# Editing a minibinder against a DJ-1/PfpI domain-containing protein

A phenylalanine on a helix near the target's C terminus stands out at this site, with side chains from two binder strands gathered around it. The target is a DJ-1/PfpI domain-containing protein from Neognathae, possibly a single domain of it, and the binder is a five-stranded, 67-residue minibinder.

Target sequence: MTFISALHLIDCSFQGGFGVAKNLCSWAVDGKNCTVNEYVNSTLRAFHSAKKPIGLCCISPVLAAKVFPGCEVTVGQDKNIDGRFPDAETASAIAELGCKHICKDVSESHVDKANKIVTTCAFMCKAPLHEIFDGIGTMVEEVLKLA

Starting binder: GPPPSYSPLIVPLPDVLLIGFAPAEAEEEEEEEEGEKEVGKYTYSLELEQSKDPNSYLMTLEVKENQ

Predicted structure:
């Protein structure tokens, strides 16, 4: 059986922007106090309760942090090392939600085996596209290993 | 078993959920593509390309279950 999916990684403005990030949650405005979109929240909970793996990249790991307290996620580094992680404060906000932020480089992903949640920072890092692509690839591979 | 009840080629994967965002200031006009790779009982291919909208990327993921 073949499944084809296209995720539109579009209009994801985190800095001051209100496009796709506002459609999934209010993190851009409210940070850690944000409200997650009802459909997104129920979909995340349905997959998690069914023990199906969830993969999240870029800023979207904050969705898991809001919906699943105590989970492990990465949005890259927790400091803006060499200007490469301009939104590094997101890691601190995730920790304040009671989640475990795991520092990872752009070409890596993190697996929370207990929750079957796999994350990678992707475009949270200013890096060549091939490094971002490699990180996303590891996330897909780890998700499929858990499926 | 019963026949699959699906038909759309562009539907979220039934057994996994992937969520991602692209930054507003993505600057590259390039694409990356991975040929088919095997992971357990699955084979996947991944492509990431910047769309004509400068604030977006299209990630295309194909997944099939090996026999």
């Amino acid at each position: 059986m073949t499944f084809i999916s296209a995720l539109h990684l579009i209009d994801c403005s985190f800095q001051g922007g209100f496009g796709v990030a506002k459609n999934l949650c209010s993190w851009a405005v409210d940070g850690k106090n944000c409200t997650v979109n009802e459909y997104v929240n129920s979909t995340l909970r349905a997959f998690h309760s069914a023990k199906k793996p969830i993969g999240l990249c870029c800023i979207s790991p904050v969705l898991a942090a809001k919906v699943f307290p105590g989970c492990e996620v990465t949005v890259g580094q927790d400091k803006n090392i060499d200007g490469r992680f301009p939104d590094a404060e997101t890691a601190s906000a995730i920790a304040e939600l009671g989640c475990k932020h795991i520092c990872k480089d752009v070409s890596e992903s993190h697996v929370d085996k207990a929750n079957k949640i796999v994350t990678t920072c992707a475009f949270m890092c200013k890096a060549p596209l091939h490094e971002i692509f490699d990180g996303i690839g590891t996330m897909v591979e780890e998700v499929l290993k858990l499926a | 078993g019963p026949p699959p009840s699906y038909s759309p080629l562009i539907v979220p994967l039934p057994d996994v959920l992937l969520i991602g965002f692209a930054p507003a200031e993505a600057e590259e006009e390039e694409e990356e593509e991975e040929g088919e790779k095997e992971v357990g009982k699955y084979t996947y291919s991944l492509e990431l390309e910047q769309s004509k909208d400068p604030n977006s990327y299209l990630m295309t993921l194909e997944v099939k279950e090996n026999q």

That phenylalanine is target F133. Elsewhere, binder strand 2 pairs with the target backbone at P53, G55 and C57. All structures, and the consequences of every edit, are computational predictions rather than measurements.

## Design 1: E28->M

Binder E28 lies in a loop without lasting target contact. Predicted binding is essentially unchanged. Methionine finds no partner either, and the starting binder remains the running best.

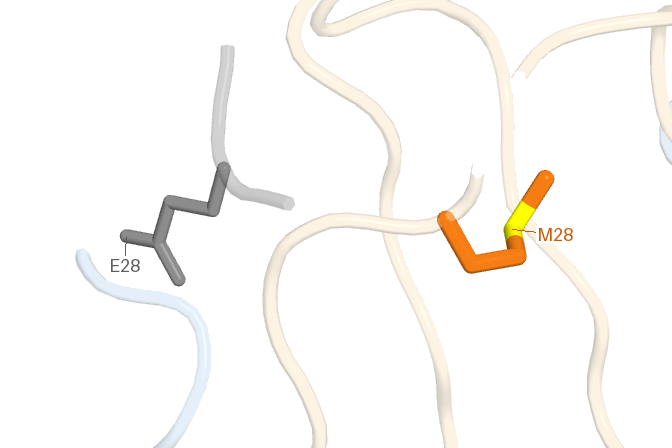
E28->M, with no target residue nearby; close-ups show old side chains in gray, new ones in orange and target residues in blue. Only one of the repeated predictions is pictured each time, with dashes for its possible hydrogen bonds; the text follows the consensus of the predictions, so the two can differ.

## Design 2: Y44->R

On strand 4, binder Y44 rests against target V140, E141 and L144, hydrogen bonding to E141. Predicted affinity decreases. Arginine forms a salt bridge with E141 and keeps L144 but loses V140, suggesting that charge pairing cannot replace the ring's nonpolar coverage.

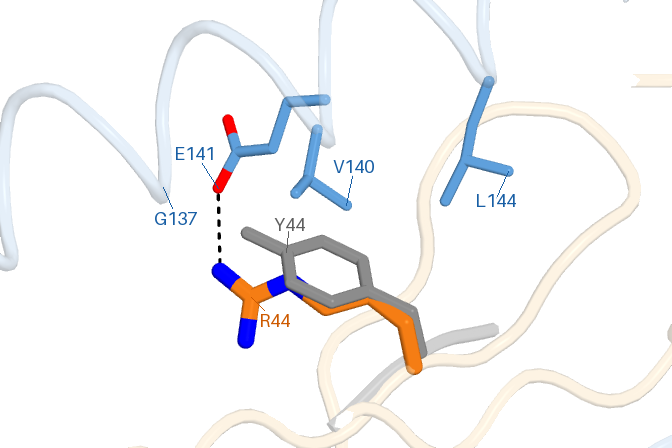
Y44->R beside target G137, V140, E141 and L144.

## Design 3: E33->L

Binder E33, on strand 3, only grazes target F133. The design outperforms the running best in silico, and the edit is carried forward. Leucine meets target L129, H130 and F133, probably suiting this largely hydrophobic patch better than a carboxylate, although binder I19 loses its backbone bond to target C57.

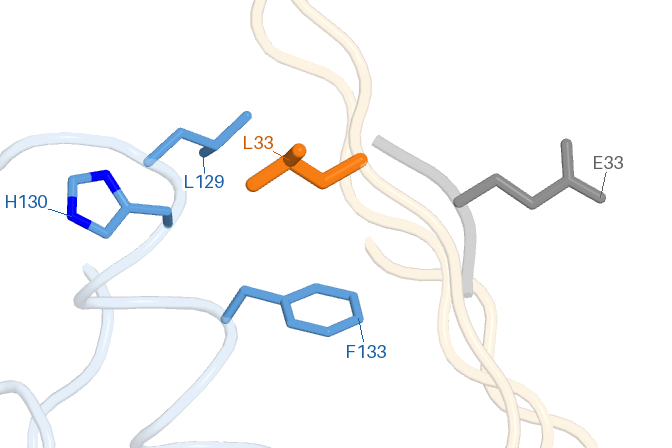
E33->L beside target L129, H130 and F133.

## Design 4: Y6->Q, I10->L, L17->K, F21->M

On strand 1, binder Y6 contacts target D11 and V20, and binder I10 contacts target Y39 and V40. On strand 2, L17 covers target T43, L44, F47 and I54, and F21 covers target I10, V20, L24 and I59; both also make backbone hydrogen bonds.

Predicted binding stays about level, and the edits are dropped. Binder L10 now meets target I4 and A6, while the other three disengage. The binder adopts a different pose, so this does not show that the original contacts are dispensable.

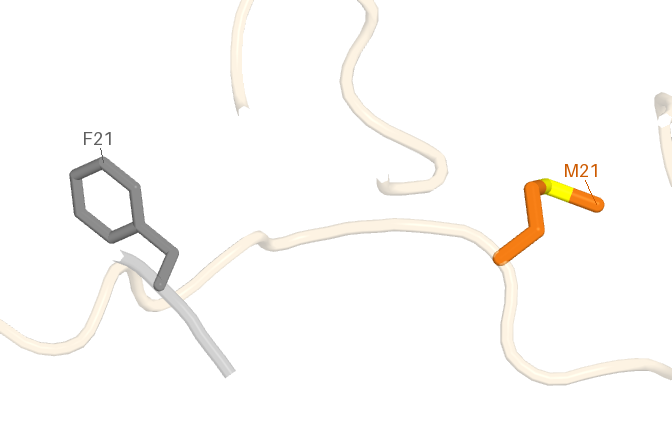
F21->M, with no target residue close enough to draw.

## Design 5: E49->R

Binder E49, on strand 4, has no stable target partner. Reversing its charge leaves predicted affinity much the same, plausibly because arginine also stays clear of the target.

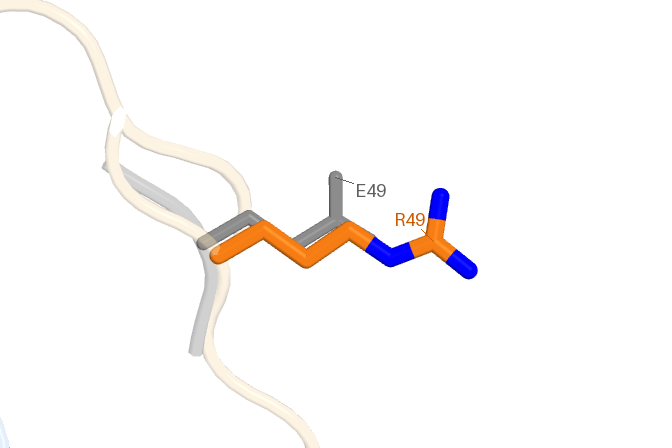
E49->R, with no target residue nearby.

## Design 6: V11->I

Binder V11, on strand 1, leans on target L7. The design roughly matches the running best in silico. As the pose shifts, isoleucine loses that contact and binder I19 regains its bond to target C57, changes that may offset each other.

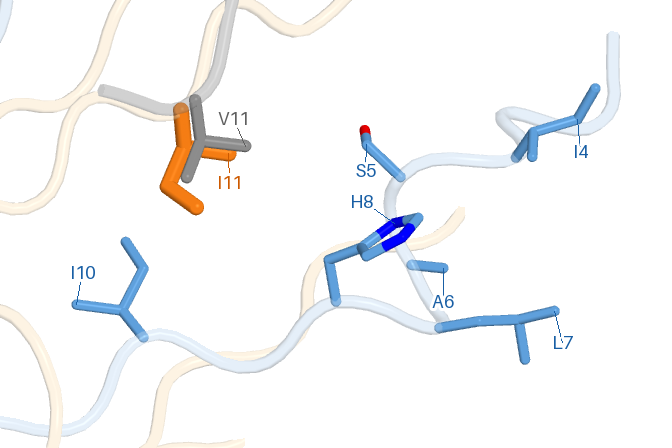
V11->I beside target I4 through H8 and I10.

## Design 7: S7->Y

Binder S7, on strand 1, brushes target N23. Predicted binding is effectively unchanged, so serine stays. Tyrosine reaches target K22, but binder F21 loses target V20, perhaps cancelling any gain.

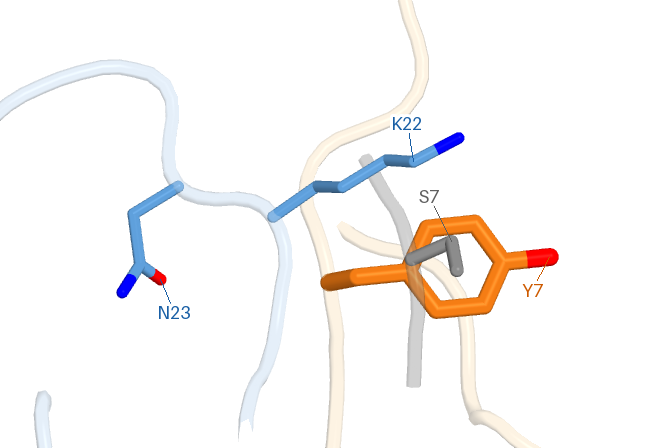
S7->Y beside target K22 and N23.

## Design 8: L46->N

On strand 4, binder L46 sits against target F133 and I136. Predicted affinity decreases sharply. The binder can no longer be placed reliably, so its new contacts are unknown. Burying a polar amide against these hydrophobic residues is probably costly.

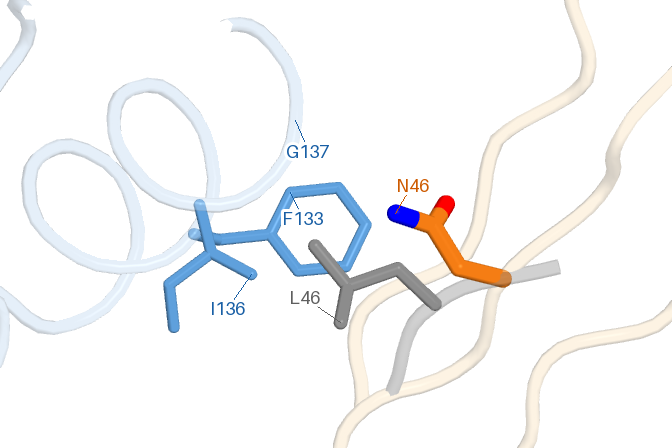
L46->N beside target F133, I136 and G137.

## Design 9: Y6->F, V11->I, P12->R, E49->R

On binder strand 1, Y6 touches target D11 and V20, V11 touches target L7, and P12 touches target F47; binder E49 has no steady partner. Predicted binding is improved, and all four edits enter the running best.

Binder R12 bonds to the backbone of target H8, hydrogen bonds to Y39 and lies along T43 and F47. The other three make only glancing contacts. Elsewhere, binder D15 gains a salt bridge to target K52, L18 reaches target M139 and I19 bonds again to target C57, while binder V16 loses contacts. Replacing proline frees a backbone NH, which may help, but no single edit can be credited.

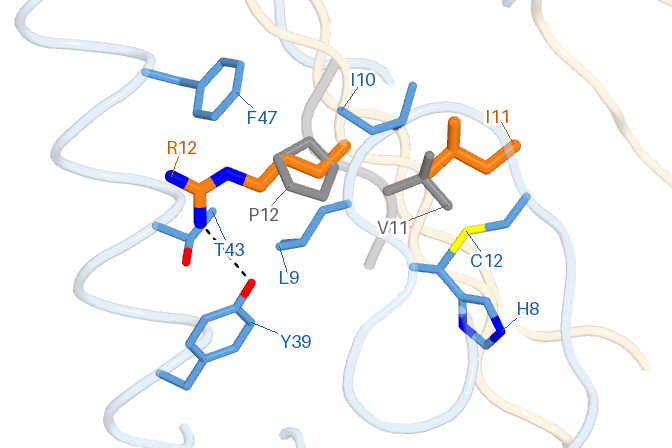
P12->R and V11->I near target H8, C12, Y39, T43 and F47.

## Design 10: P23->A

Binder P23, on strand 2, rests on target F123. Predicted affinity hardly moves. Alanine merely skims target F14, suggesting that the proline contact contributes little.

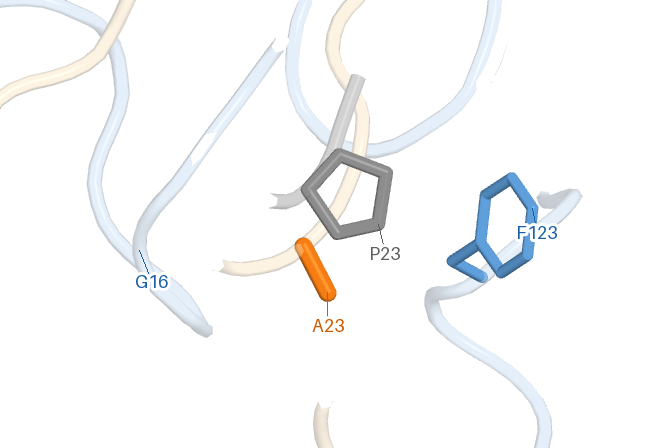
P23->A beside target G16 and F123.

## Design 11: D15->N, Y42->R, L48->M, L61->I

Binder loop residue D15 pairs with target K52. On strand 4, Y42 covers target L144 and A147, and L48 nestles among target F123, L129, I132, F133 and I136. On strand 5, L61 meets target V140.

The design underperforms the running best in silico. N15 loses the salt bridge, R42 loses target A147, M48 loses target L129 and I132, and I61 only grazes target L7 and V140. Any of these losses could be responsible.

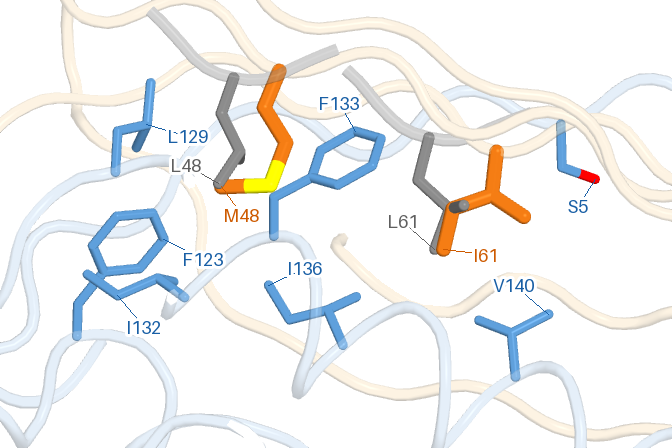
L48->M and L61->I near target F123, L129, I132, F133, I136 and V140.

## Design 12: R12->L

Binder R12 hydrogen bonds to target H8 and Y39 and contacts T43 and F47. Predicted binding is about the same, and arginine is retained. Leucine keeps only target F47, so arginine's particular contacts seem unnecessary for the gain in design 9.

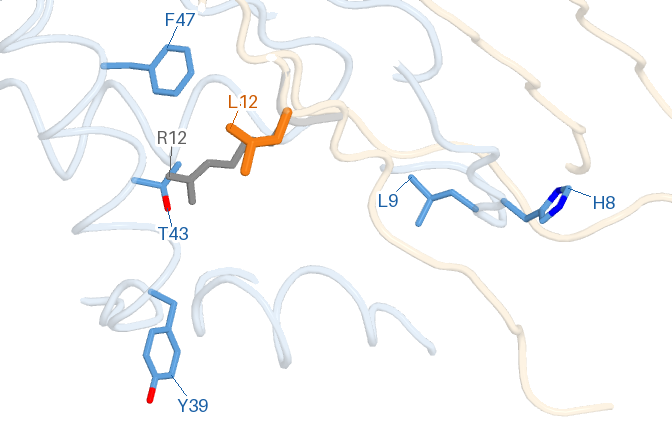
R12->L beside target H8, L9, Y39, T43 and F47.

## Design 13: Y42->E

Binder Y42 lies over target L144 and A147, at the target's C terminus. Predicted binding is greatly reduced. Glutamate scarcely reaches L144 and leaves A147. A shorter, charged side chain probably covers this nonpolar surface poorly; arginine here also loses A147 in design 11.

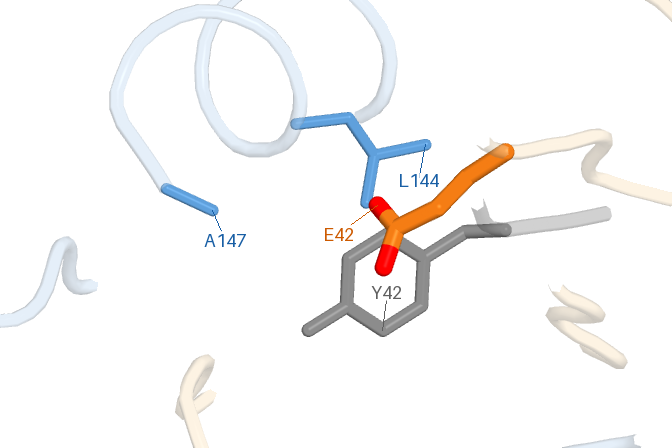
Y42->E beside target L144 and A147.

## Design 14: I10->L

Binder I10 lightly touches target H8, C12 and L24. Predicted affinity holds steady. The pose shifts and leucine sits just as loosely by target A6, L7 and Y39, suggesting that neither isomer anchors strand 1.

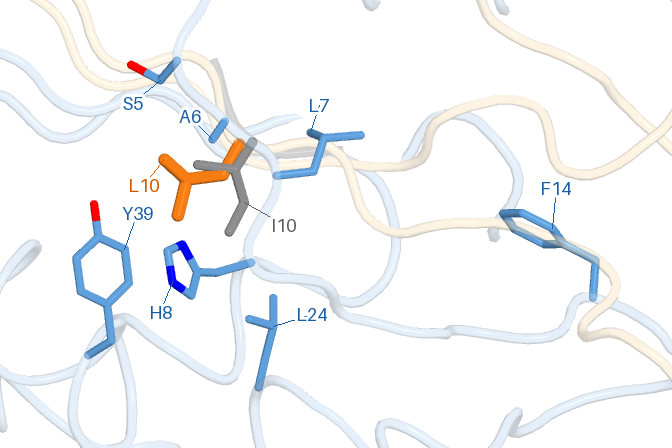
I10->L near target A6, L7, H8, L24 and Y39.

## Design 15: S7->Y

In the present running best, binder S7 has no persistent target contact. Predicted affinity increases, and the edit is kept. Tyrosine settles against target L9, plausibly burying nonpolar surface. The same edit is neutral in design 7, so its value appears to depend on the edits adopted in design 9.

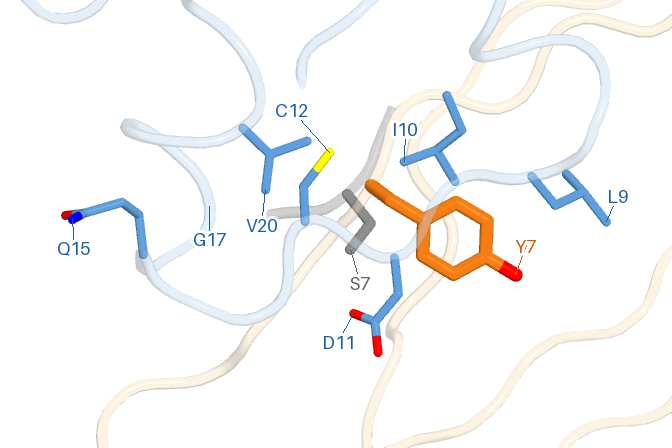
S7->Y near target L9, I10, D11, C12 and V20.

## Design 16: P3->F

Binder P3, in the N-terminal loop, makes no regular contact with the target. The design performs like the running best in silico, probably because phenylalanine also remains unengaged.

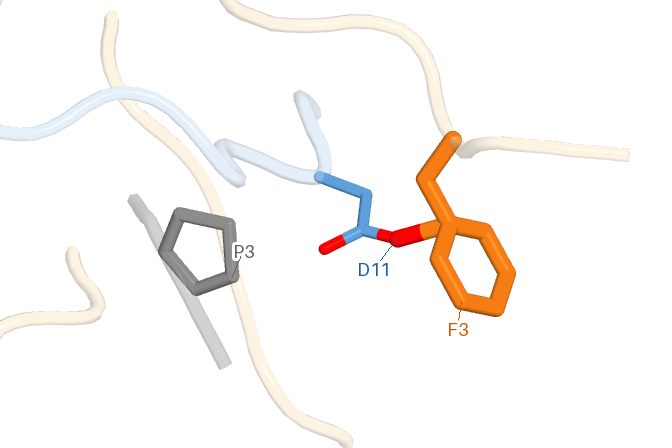
P3->F near target D11.

## Design 17: S45->K

Binder S45, on strand 4, lacks a steady target partner. Predicted binding shows no real change. Lysine gains no contact either, consistent with a position on the strand's outward face.

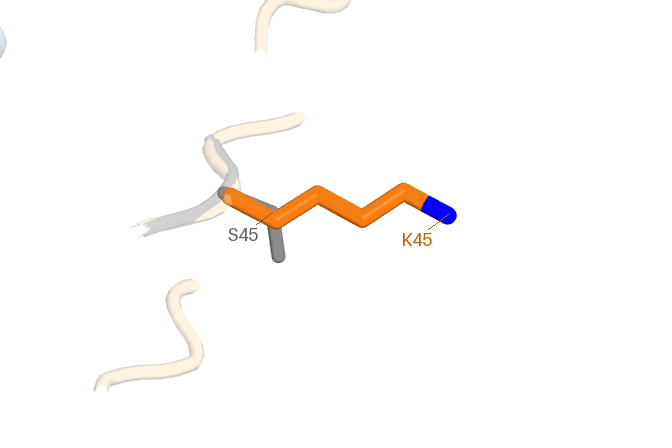
S45->K, with no target residue nearby.

## Design 18: L18->F

On strand 2, binder L18 fits against target G55, M139 and V143. Predicted affinity decreases. Phenylalanine adds target V140 and L144, but the pose shifts, separating binder R12's hydrogen bond from target Y39, D15 from target K52 and F21 from target C58. The larger ring may nudge the binder out of position.

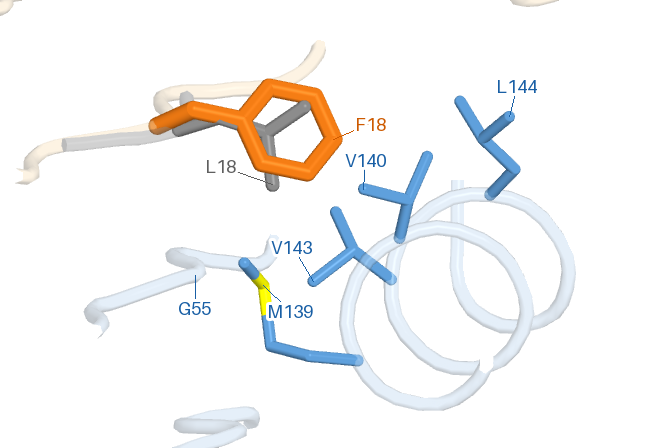
L18->F beside target G55, M139, V140, V143 and L144.

## The resulting binder

Design 15 is the overall best, carrying Y6->F, S7->Y, V11->I, P12->R, E33->L and E49->R. It far outperforms the starting binder in silico, and its interface is predicted with confidence.

Final binder: GPPPSFYPLIIRLPDVLLIGFAPAEAEEEEEELEGEKEVGKYTYSLELRQSKDPNSYLMTLEVKENQ

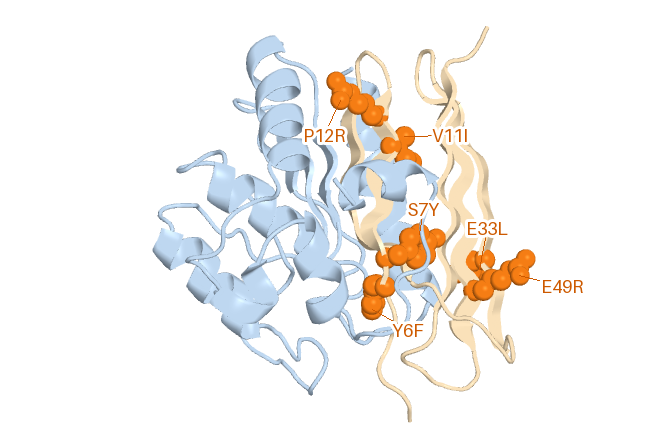
The whole final complex, with the target pale blue, the binder pale orange and side chains differing from the start as orange spheres.

## What this target wants from a binder

The predictions favor a hydrophobic sheet face against the target's C-terminal helix. Binder leucines at 33, 46 and 48 surround target F133, while tyrosines at 42 and 44 cover target V140, L144 and A147. Single edits support these choices at 33, 42, 44 and 46.

In the favored pose, binder L17 and I19 pair with the target backbone, F21 covers target V20, L24 and I59, and leucine is preferred to phenylalanine at binder position 18. Strand 1 depends more on context, with tyrosine at 7 helping when it reaches target L9.

The predictions most strongly disfavor asparagine at binder position 46 and glutamate at 42, and also disfavor arginine at 44 despite its salt bridge. Lone edits at unengaged binder positions 3, 28, 45 and 49 leave predicted binding essentially unchanged.